Designing a minibinder against a bacterial DUF4154 domain-containing protein

The site on this bacterial DUF4154 domain-containing protein poses a problem of mixed chemistry. Leucine, isoleucine and phenylalanine side chains form a nonpolar patch, with an asparagine beside them and lysines around the rim. A binder has to cover the greasy surface while leaving those polar groups with either water or a new partner. Everything said here about binding, structures and outcomes alike, comes from computed predictions rather than measurement.

The target sequence is: MNLRFFQKIGLSMMIGTSLFLGGAPVQAAGSEETIKAALLFNIMKFVKWPSSGSLKVCAVGSSGMASALEQKLKGQNINGQSVSFAVTSAASAAACQVAIFEGGSVPGNFKSLPVLTVGNGGIVSFSVAVGKVQFSLDQTTAKKNNLGISAQLLKLAKSVY

The starting minibinder, 63 residues long, is: QKINYREEFKEFLKEKGIELSEEQEFYIEFFGDLMDEFPELFEDQIDPPLGKLFREFLEKKNQ

Predicted starting complex, target first:
């Protein structure tokens, strides 16, 4: 049994290759979560936190995105910093370097913390249009909280605030 | 086992005489892990000029 995920989602393959002629993939829900997790992992490579310690990634509640991200992070470092993952409460997520509120809004008290928030109203927010996952970045909040976002990453965002 | 789709796609573009802007090169590098790991899921994620070319690349590679 491979713990890399449910099969690298896999079985992405089972999805992508079998559905020739179908137009939209039947199992797109798992695909969006996998894409969001992969995008967030790569976004983290281009963010600088004010701390030099490990990067704690916290999901507030479980989700398919949280599970996909946990598998992606196993054994990884980001820019030489070790990474850990946990499913936690909103209160505990305030101490994390990344706090994920997938499917919900980022609480207002997070907007003054040096935490890379993910969710509606967060520093990173995802949107899906016609099966395409895009992300927006709140550079104003990131700068206020001493989170450095590379100029190259800002250019990839659908929107920058 | 992993194929380096990121580098192979860049070579495919070079063979077609397509020069990438600095932004397009960063785009390919940023998405490289997703391209390498889930190429079919990513085919529709990239913007249309490169998306069409990436689809063509995948079709050629899967022959």
């Amino acid at each position: 049994m491979n713990l890399r995920f449910f099969q690298k989602i896999g079985l992405s393959m089972m999805i992508g290759t079998s559905l020739f002629l179908g137009g939209a993939p039947v199992q797109a829900a798992g695909s969006e979560e996998t894409i969001k997790a992969a995008l967030l992992f790569n976004i983290m490579k281009f963010v600088k936190w004010p701390s030099s310690g490990s990067l704690k990634v916290c999901a507030v509640g479980s989700s398919g995105m949280a599970s996909a991200l946990e598998q992606k992070l196993k054994g990884q470092n980001i820019n030489g910093q070790s990474v850990s993952f946990a499913v936690t409460s909103a209160a505990s997520a305030a101490a994390c370097q990344v706090a994920i509120f997938e499917g919900g809004s980022v609480p207002g008290n997070f907007k003054s913390l040096p935490v890379l928030t993910v969710g509606n109203g967060g520093i990173v927010s995802f949107s899906v249009a016609v099966g395409k996952v895009q992300f927006s970045l709140d550079q104003t909040t990131a700068k206020k909280n001493n989170l450095g976002i590379s100029a190259q990453l800002l250019k990839l965002a659908k929107s920058v605030y | 086992q992993k194929i380096n789709y990121r580098e192979e796609f860049k070579e495919f573009l070079k063979e077609k005489g397509i020069e990438l802007s600095e932004e397009q090169e960063f785009y390919i590098e940023f998405f490289g892990d997703l391209m390498d790991e889930f190429p079919e899921l990513f085919e529709d994620q990239i913007d249309p000029p490169l998306g069409k070319l990436f689809r063509e690349f995948l079709e050629k590679k899967n022959q």

In the starting model, the binder's second helix lies across the patch. Its F26 and F30 share target F46, L153 and L156, while Y27 meets target L156 and F31 meets target L39. From the third helix, Q45 hydrogen bonds to the backbone of target G131 and V133. Binder E23, D33, E37 and D47 form salt bridges with target K155, K45, K72 and K132, respectively.

The first design combines E37→W with I46→T, and predicted binding is about the same. The tryptophan lies against target K72 in place of the salt bridge, and loop position 46 gives up a marginal contact with target K132. The binder shifts, and its Q45 loses the hydrogen bond to target G131. Gains and losses may simply cancel, and the starting design stays.

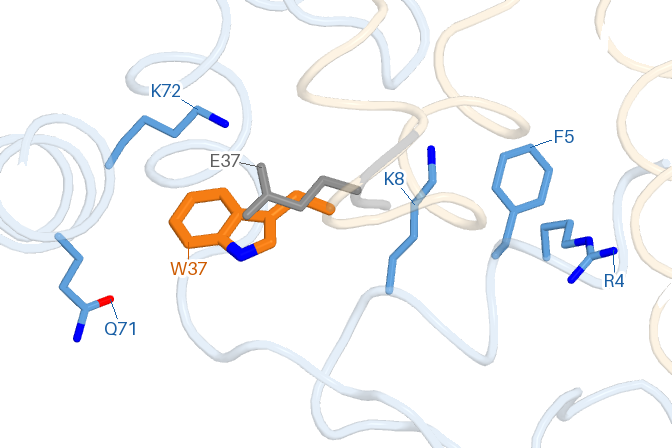
Binder E37→W near target Q71 and K72, with the old side chain in gray, the new one in orange and target residues in blue. Only one of the repeated predictions is pictured each time, with dashes for its possible hydrogen bonds; the text follows the consensus of the predictions, so the two can differ.

I46→A on its own gives a predicted gain. The isoleucine only grazes target K132 and the alanine has no lasting partner, so the effect is probably indirect. The binder settles differently, bringing F31 onto target L156, L34 onto target L39 and D33 into a hydrogen bond with target N42, while the salt bridges to target K45 and K72 go. Better seating of the second helix may outweigh those lost charge pairs. This becomes the best design so far.

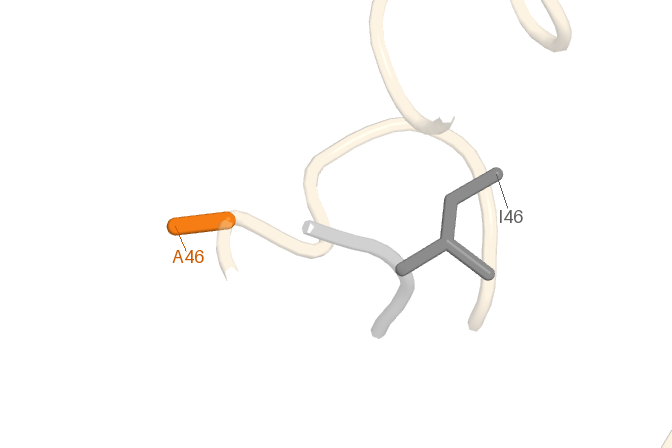
Binder I46→A, with the old binder laid onto the new pose and no target residue near enough to draw.

With E23→L, F30→Y and F31→I, the binder is far less likely to bind, by the model. It has no reliable placement, so only the old contacts can guide us. Binder F30 sits among target L39, I43, F46, F135, L153 and L156, where a tyrosine hydroxyl could be costly to bury. Isoleucine, branched close to the backbone, may also fail to reach target L39 and L156 as F31 does. E23 only skims target K155, but the three effects cannot be separated, and none of the replacements is kept.

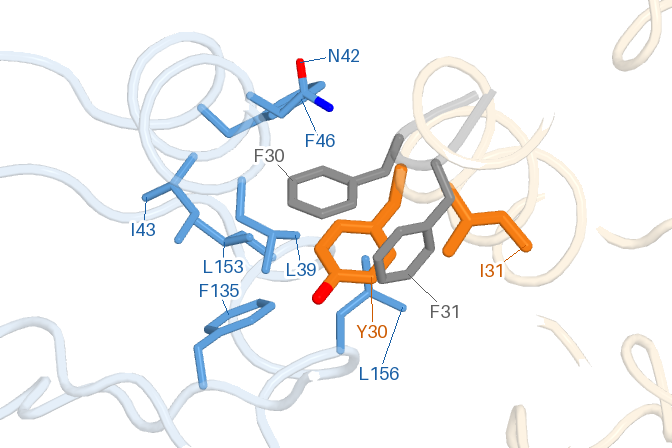
Binder F30→Y and F31→I, laid onto the earlier design's pose, among target L39, N42, I43, F46, F135, L153 and L156.

The combination of Y27→R, E37→L and E40→V produces a large predicted loss and is dropped. In a shifted pose, the arginine still lies against target L156, although it offers a flexible, charged chain where there was a flat ring. Position 37 loses a faint contact with target T34, and position 40 comes away from target F5. Two nonpolar side chains are thus left without steady partners, which may contribute, though these modest changes do not fully explain so large a loss.

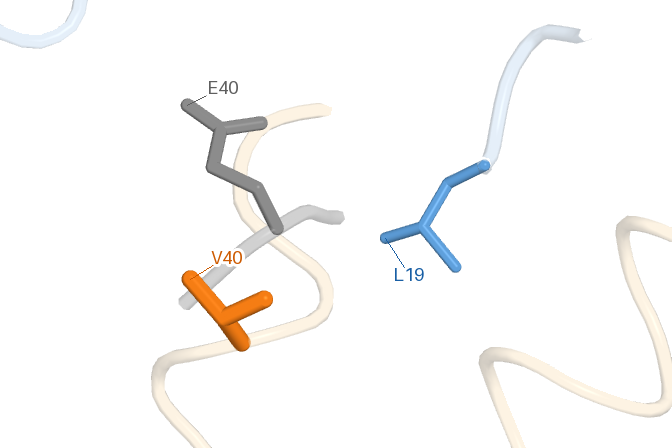
Binder E40→V with target L19, the old binder laid onto the new pose.

Pairing L34→I with E37→R leads to a predicted loss. Binder L34 touches both A38 and L39 of the target, whereas isoleucine keeps only A38. The arginine brings a positive charge close to target K72, and as the binder moves, its F31 leaves target L156. Thinner packing and charge repulsion are both plausible causes. The best design so far still carries only I46→A.

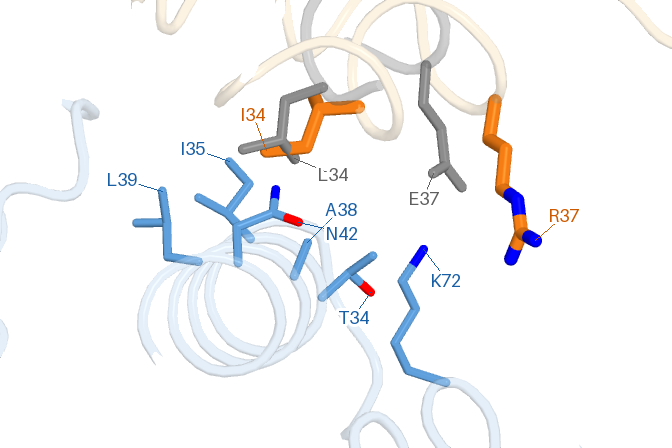
Binder L34→I and E37→R with target T34, I35, A38, L39, N42 and K72.

A design with E23→K, F31→M and D44→A is more likely to bind, by the model. Where E23 only brushes target K155, the lysine rests on target L156, presumably through the hydrocarbon part of its side chain. Methionine keeps the contact of position 31 with target L39 but gives up L156. Position 44, previously without a steady partner, now just reaches target K132. The pose adjusts, restoring the salt bridges from binder D33 and E37 to target K45 and K72, while D33 loses its bond to target N42. This comparison cannot divide the credit, and all three replacements join A46 in the best design so far.

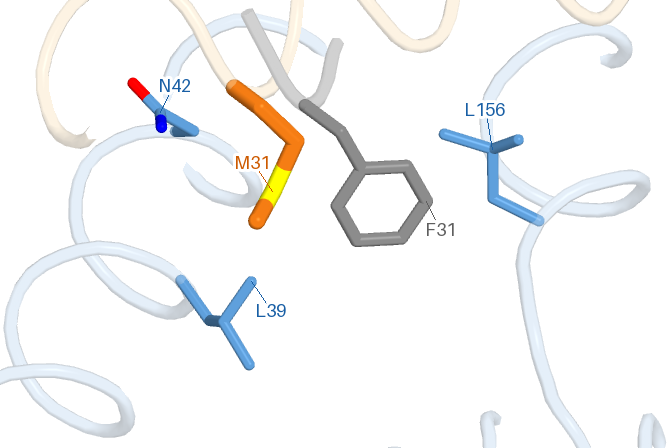
Binder F31→M beside target L39, N42 and L156.

A large predicted loss follows from F26→M together with Q45→V, and the model cannot place the binder with confidence. Before the change, the F26 ring covers target F46, Q152, L153 and L156, while Q45 lies against target I35 and V133 and hydrogen bonds to the V133 backbone. Methionine lacks the ring's broad face, and a valine side chain cannot make that bond. The pair probably weakens two separate parts of the interface at once, and neither is retained.

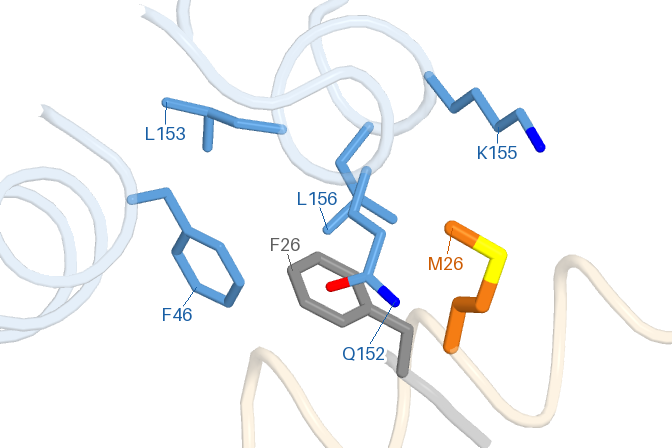
Binder F26→M with target F46, Q152, L153, K155 and L156.

M31→V, L41→S and D47→Q together make binding much less likely in the model. The short valine hardly reaches target L39. Binder L41 spans target S31, T34 and I35, of which serine keeps only I35, though it adds a hydrogen bond to the backbone of target G30. Neutral glutamine at position 47 gives up the salt bridge to target K132, and the backbone bond from binder A46 to that lysine also goes. The new hydrogen bonding seems a poor return for all this, and the design is set aside.

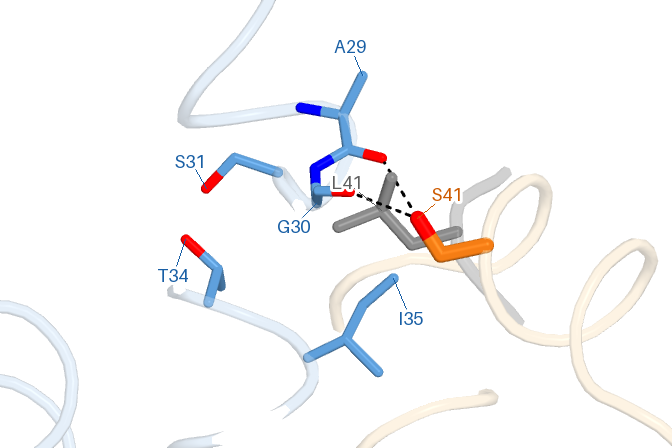
Binder L41→S near target A29, G30, S31, T34 and I35.

For A44→S with A46→S, the result is a predicted loss. The contacts do not explain it: position 44 still grazes target K132, and position 46 keeps its backbone hydrogen bond to the same residue. Serine favors a helix less than alanine does, which could matter at position 44, but that is conjecture. Both alanines stay.

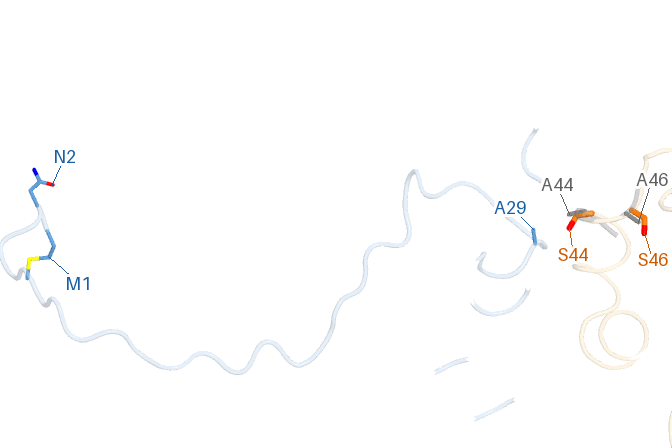
Binder A44→S and A46→S with target M1, N2 and A29.

F38→E and P49→E yield a predicted gain. Binder F38 lies against target T34, whereas P49 and both new glutamates have no persistent contact with the target. Elsewhere, binder D33 trades its salt bridge with target K45 for a hydrogen bond to target N42, and A44 gains a backbone bond to target K132. Binder D47 loses its salt bridge, and F26 leaves target L153. Added negative charge may suit a site ringed by lysines, or the replacements may act through the binder's own fold; the contacts do not settle it. Both are carried into the best design so far.

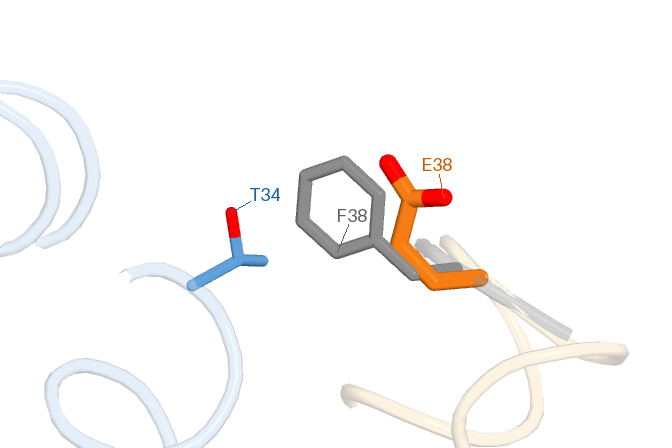
Binder F38→E next to target T34.

The design carrying F30→L, D33→W and A44→E shows a large predicted loss. Leucine keeps most of the neighbors of F30 and its backbone bond to target N42, but no longer reaches target I43, suggesting a less completely filled pocket. Tryptophan lies against target A38 and K72, at the cost of the aspartate's hydrogen bond to N42 and salt bridge to K72. Position 44 loses its backbone bond to target K132. Any of these could contribute, and all three replacements are discarded.

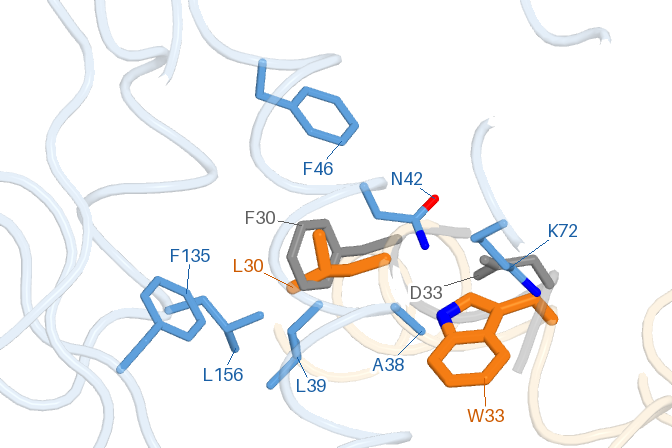
Binder F30→L and D33→W among target A38, L39, N42, F46, K72, F135 and L156.

By the model, F26→V, E37→L and Q45→H leave the binder far less likely to bind. Valine still touches target Q152 and L156 but falls short of F46, and leucine cannot form the salt bridge with target K72. Histidine preserves the bond to the target V133 backbone and adds contact with target L39, so the other two replacements are the likelier causes. The binder also shifts, and both its F30 and D33 lose their hydrogen bonds to target N42. The best design so far is unchanged.

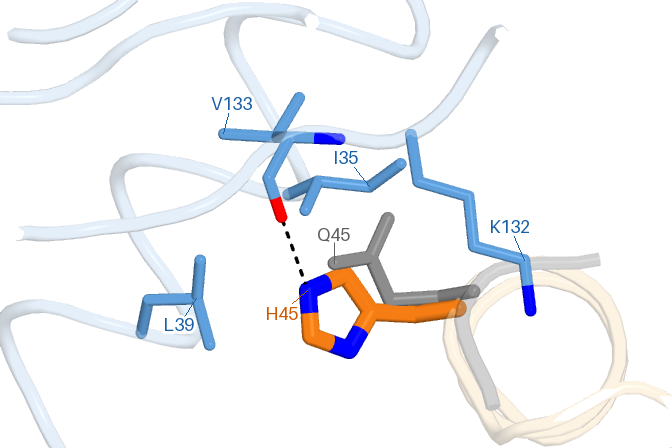
Binder Q45→H with target I35, L39, K132 and V133.

N4→K makes no appreciable difference to predicted binding. This loop position near the binder's amino terminus has no regular target partner as either residue, and the asparagine stays.

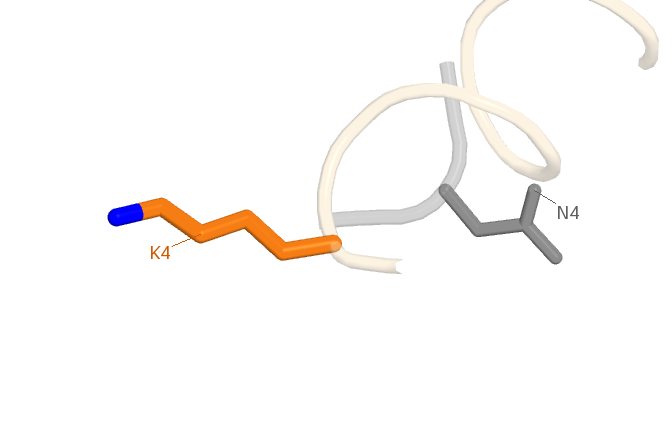
Binder N4→K, with no target residue close enough to draw.

With E25→K, the prediction is essentially level. Position 25 is on the second helix, right beside F26, but neither side chain engages the target, which probably explains why a charge reversal is tolerated. The replacement is not kept.

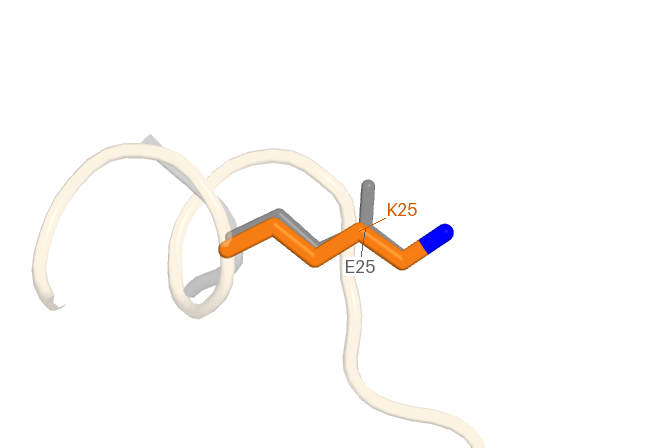
Binder E25→K, with no target residue within drawing range.

K23→E, which restores the starting residue, gives a predicted loss. The glutamate forms a salt bridge with target K155 in place of the lysine's packing against target L156. The pose shifts, and binder D33 regains target K45 but loses its bonds to target N42 and K72. This isolates position 23 and shows that the model prefers lysine in this background. An attractive local charge pair can apparently cost more elsewhere than it earns, so K23 stays.

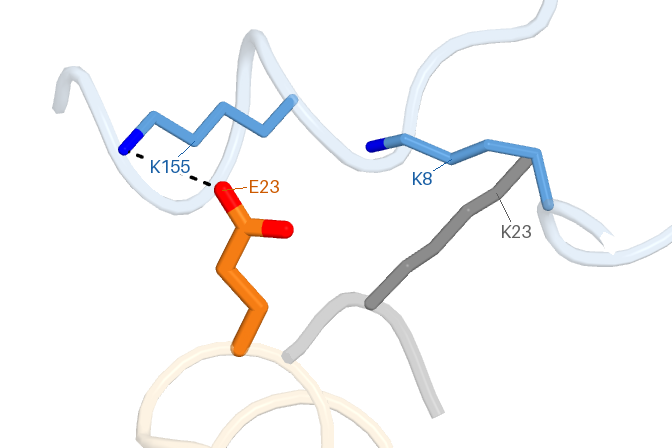
Binder K23→E with target K8 and K155, the old binder laid onto the new pose.

K60→E brings neither a clear predicted gain nor a loss. The position lies on the fourth helix and makes no sustained target contact with either charge, so extra negative charge does not seem to help wherever it is put. The lysine is retained.

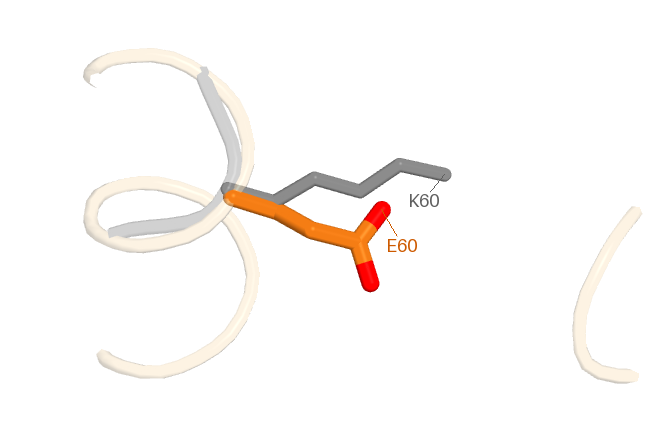
Binder K60→E, with the old binder laid onto the new pose and no target residue near enough to show.

The best design overall carries E23→K, F31→M, F38→E, D44→A, I46→A and P49→E. By the model, it is far more likely to bind than the starting design, and its interface is predicted with confidence.

Its sequence is: QKINYREEFKEFLKEKGIELSEKQEFYIEFMGDLMDEEPELFEAQADPELGKLFREFLEKKNQ

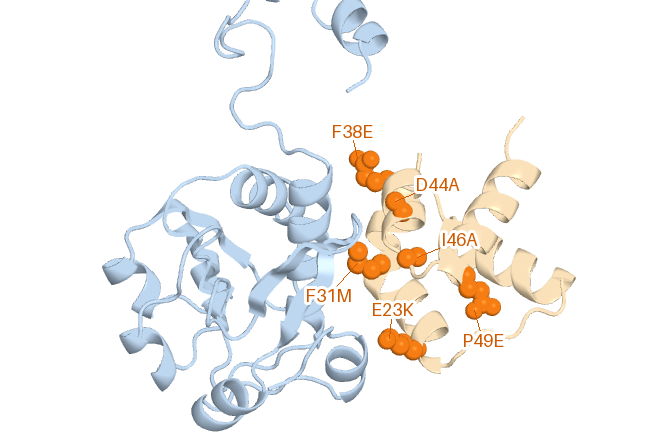
The whole final complex, with the target in pale blue, the binder in pale orange and side chains that differ from the start as orange spheres.

The predictions favor a binder that lays a nonpolar helical face across this site. Phenylalanine at position 30 fills the pocket around target I43, F46 and F135, and phenylalanine at 26 covers target F46 and L156. Around them, binder K23 and Y27 rest on target L156, M31 on L39, L34 on A38, and L41 on S31, T34 and I35. The favored polar contacts run from binder D33 to target N42 and K72, from E37 to target K72, and from Q45 to the target V133 backbone. Alanines suit positions 44 and 46, where the binder's backbone bonds to target K132.

The predictions argue against shrinking or adding polarity to the central aromatic residues, putting short branched side chains at positions 31 and 34, and placing a positive charge beside target K72, although these warnings come from combined replacements. The clearest single preferences are alanine over isoleucine at 46 and lysine over glutamate at 23. Both come with a shift in pose, which suggests judging a replacement by how the whole helix sits as well as by the contact it makes itself.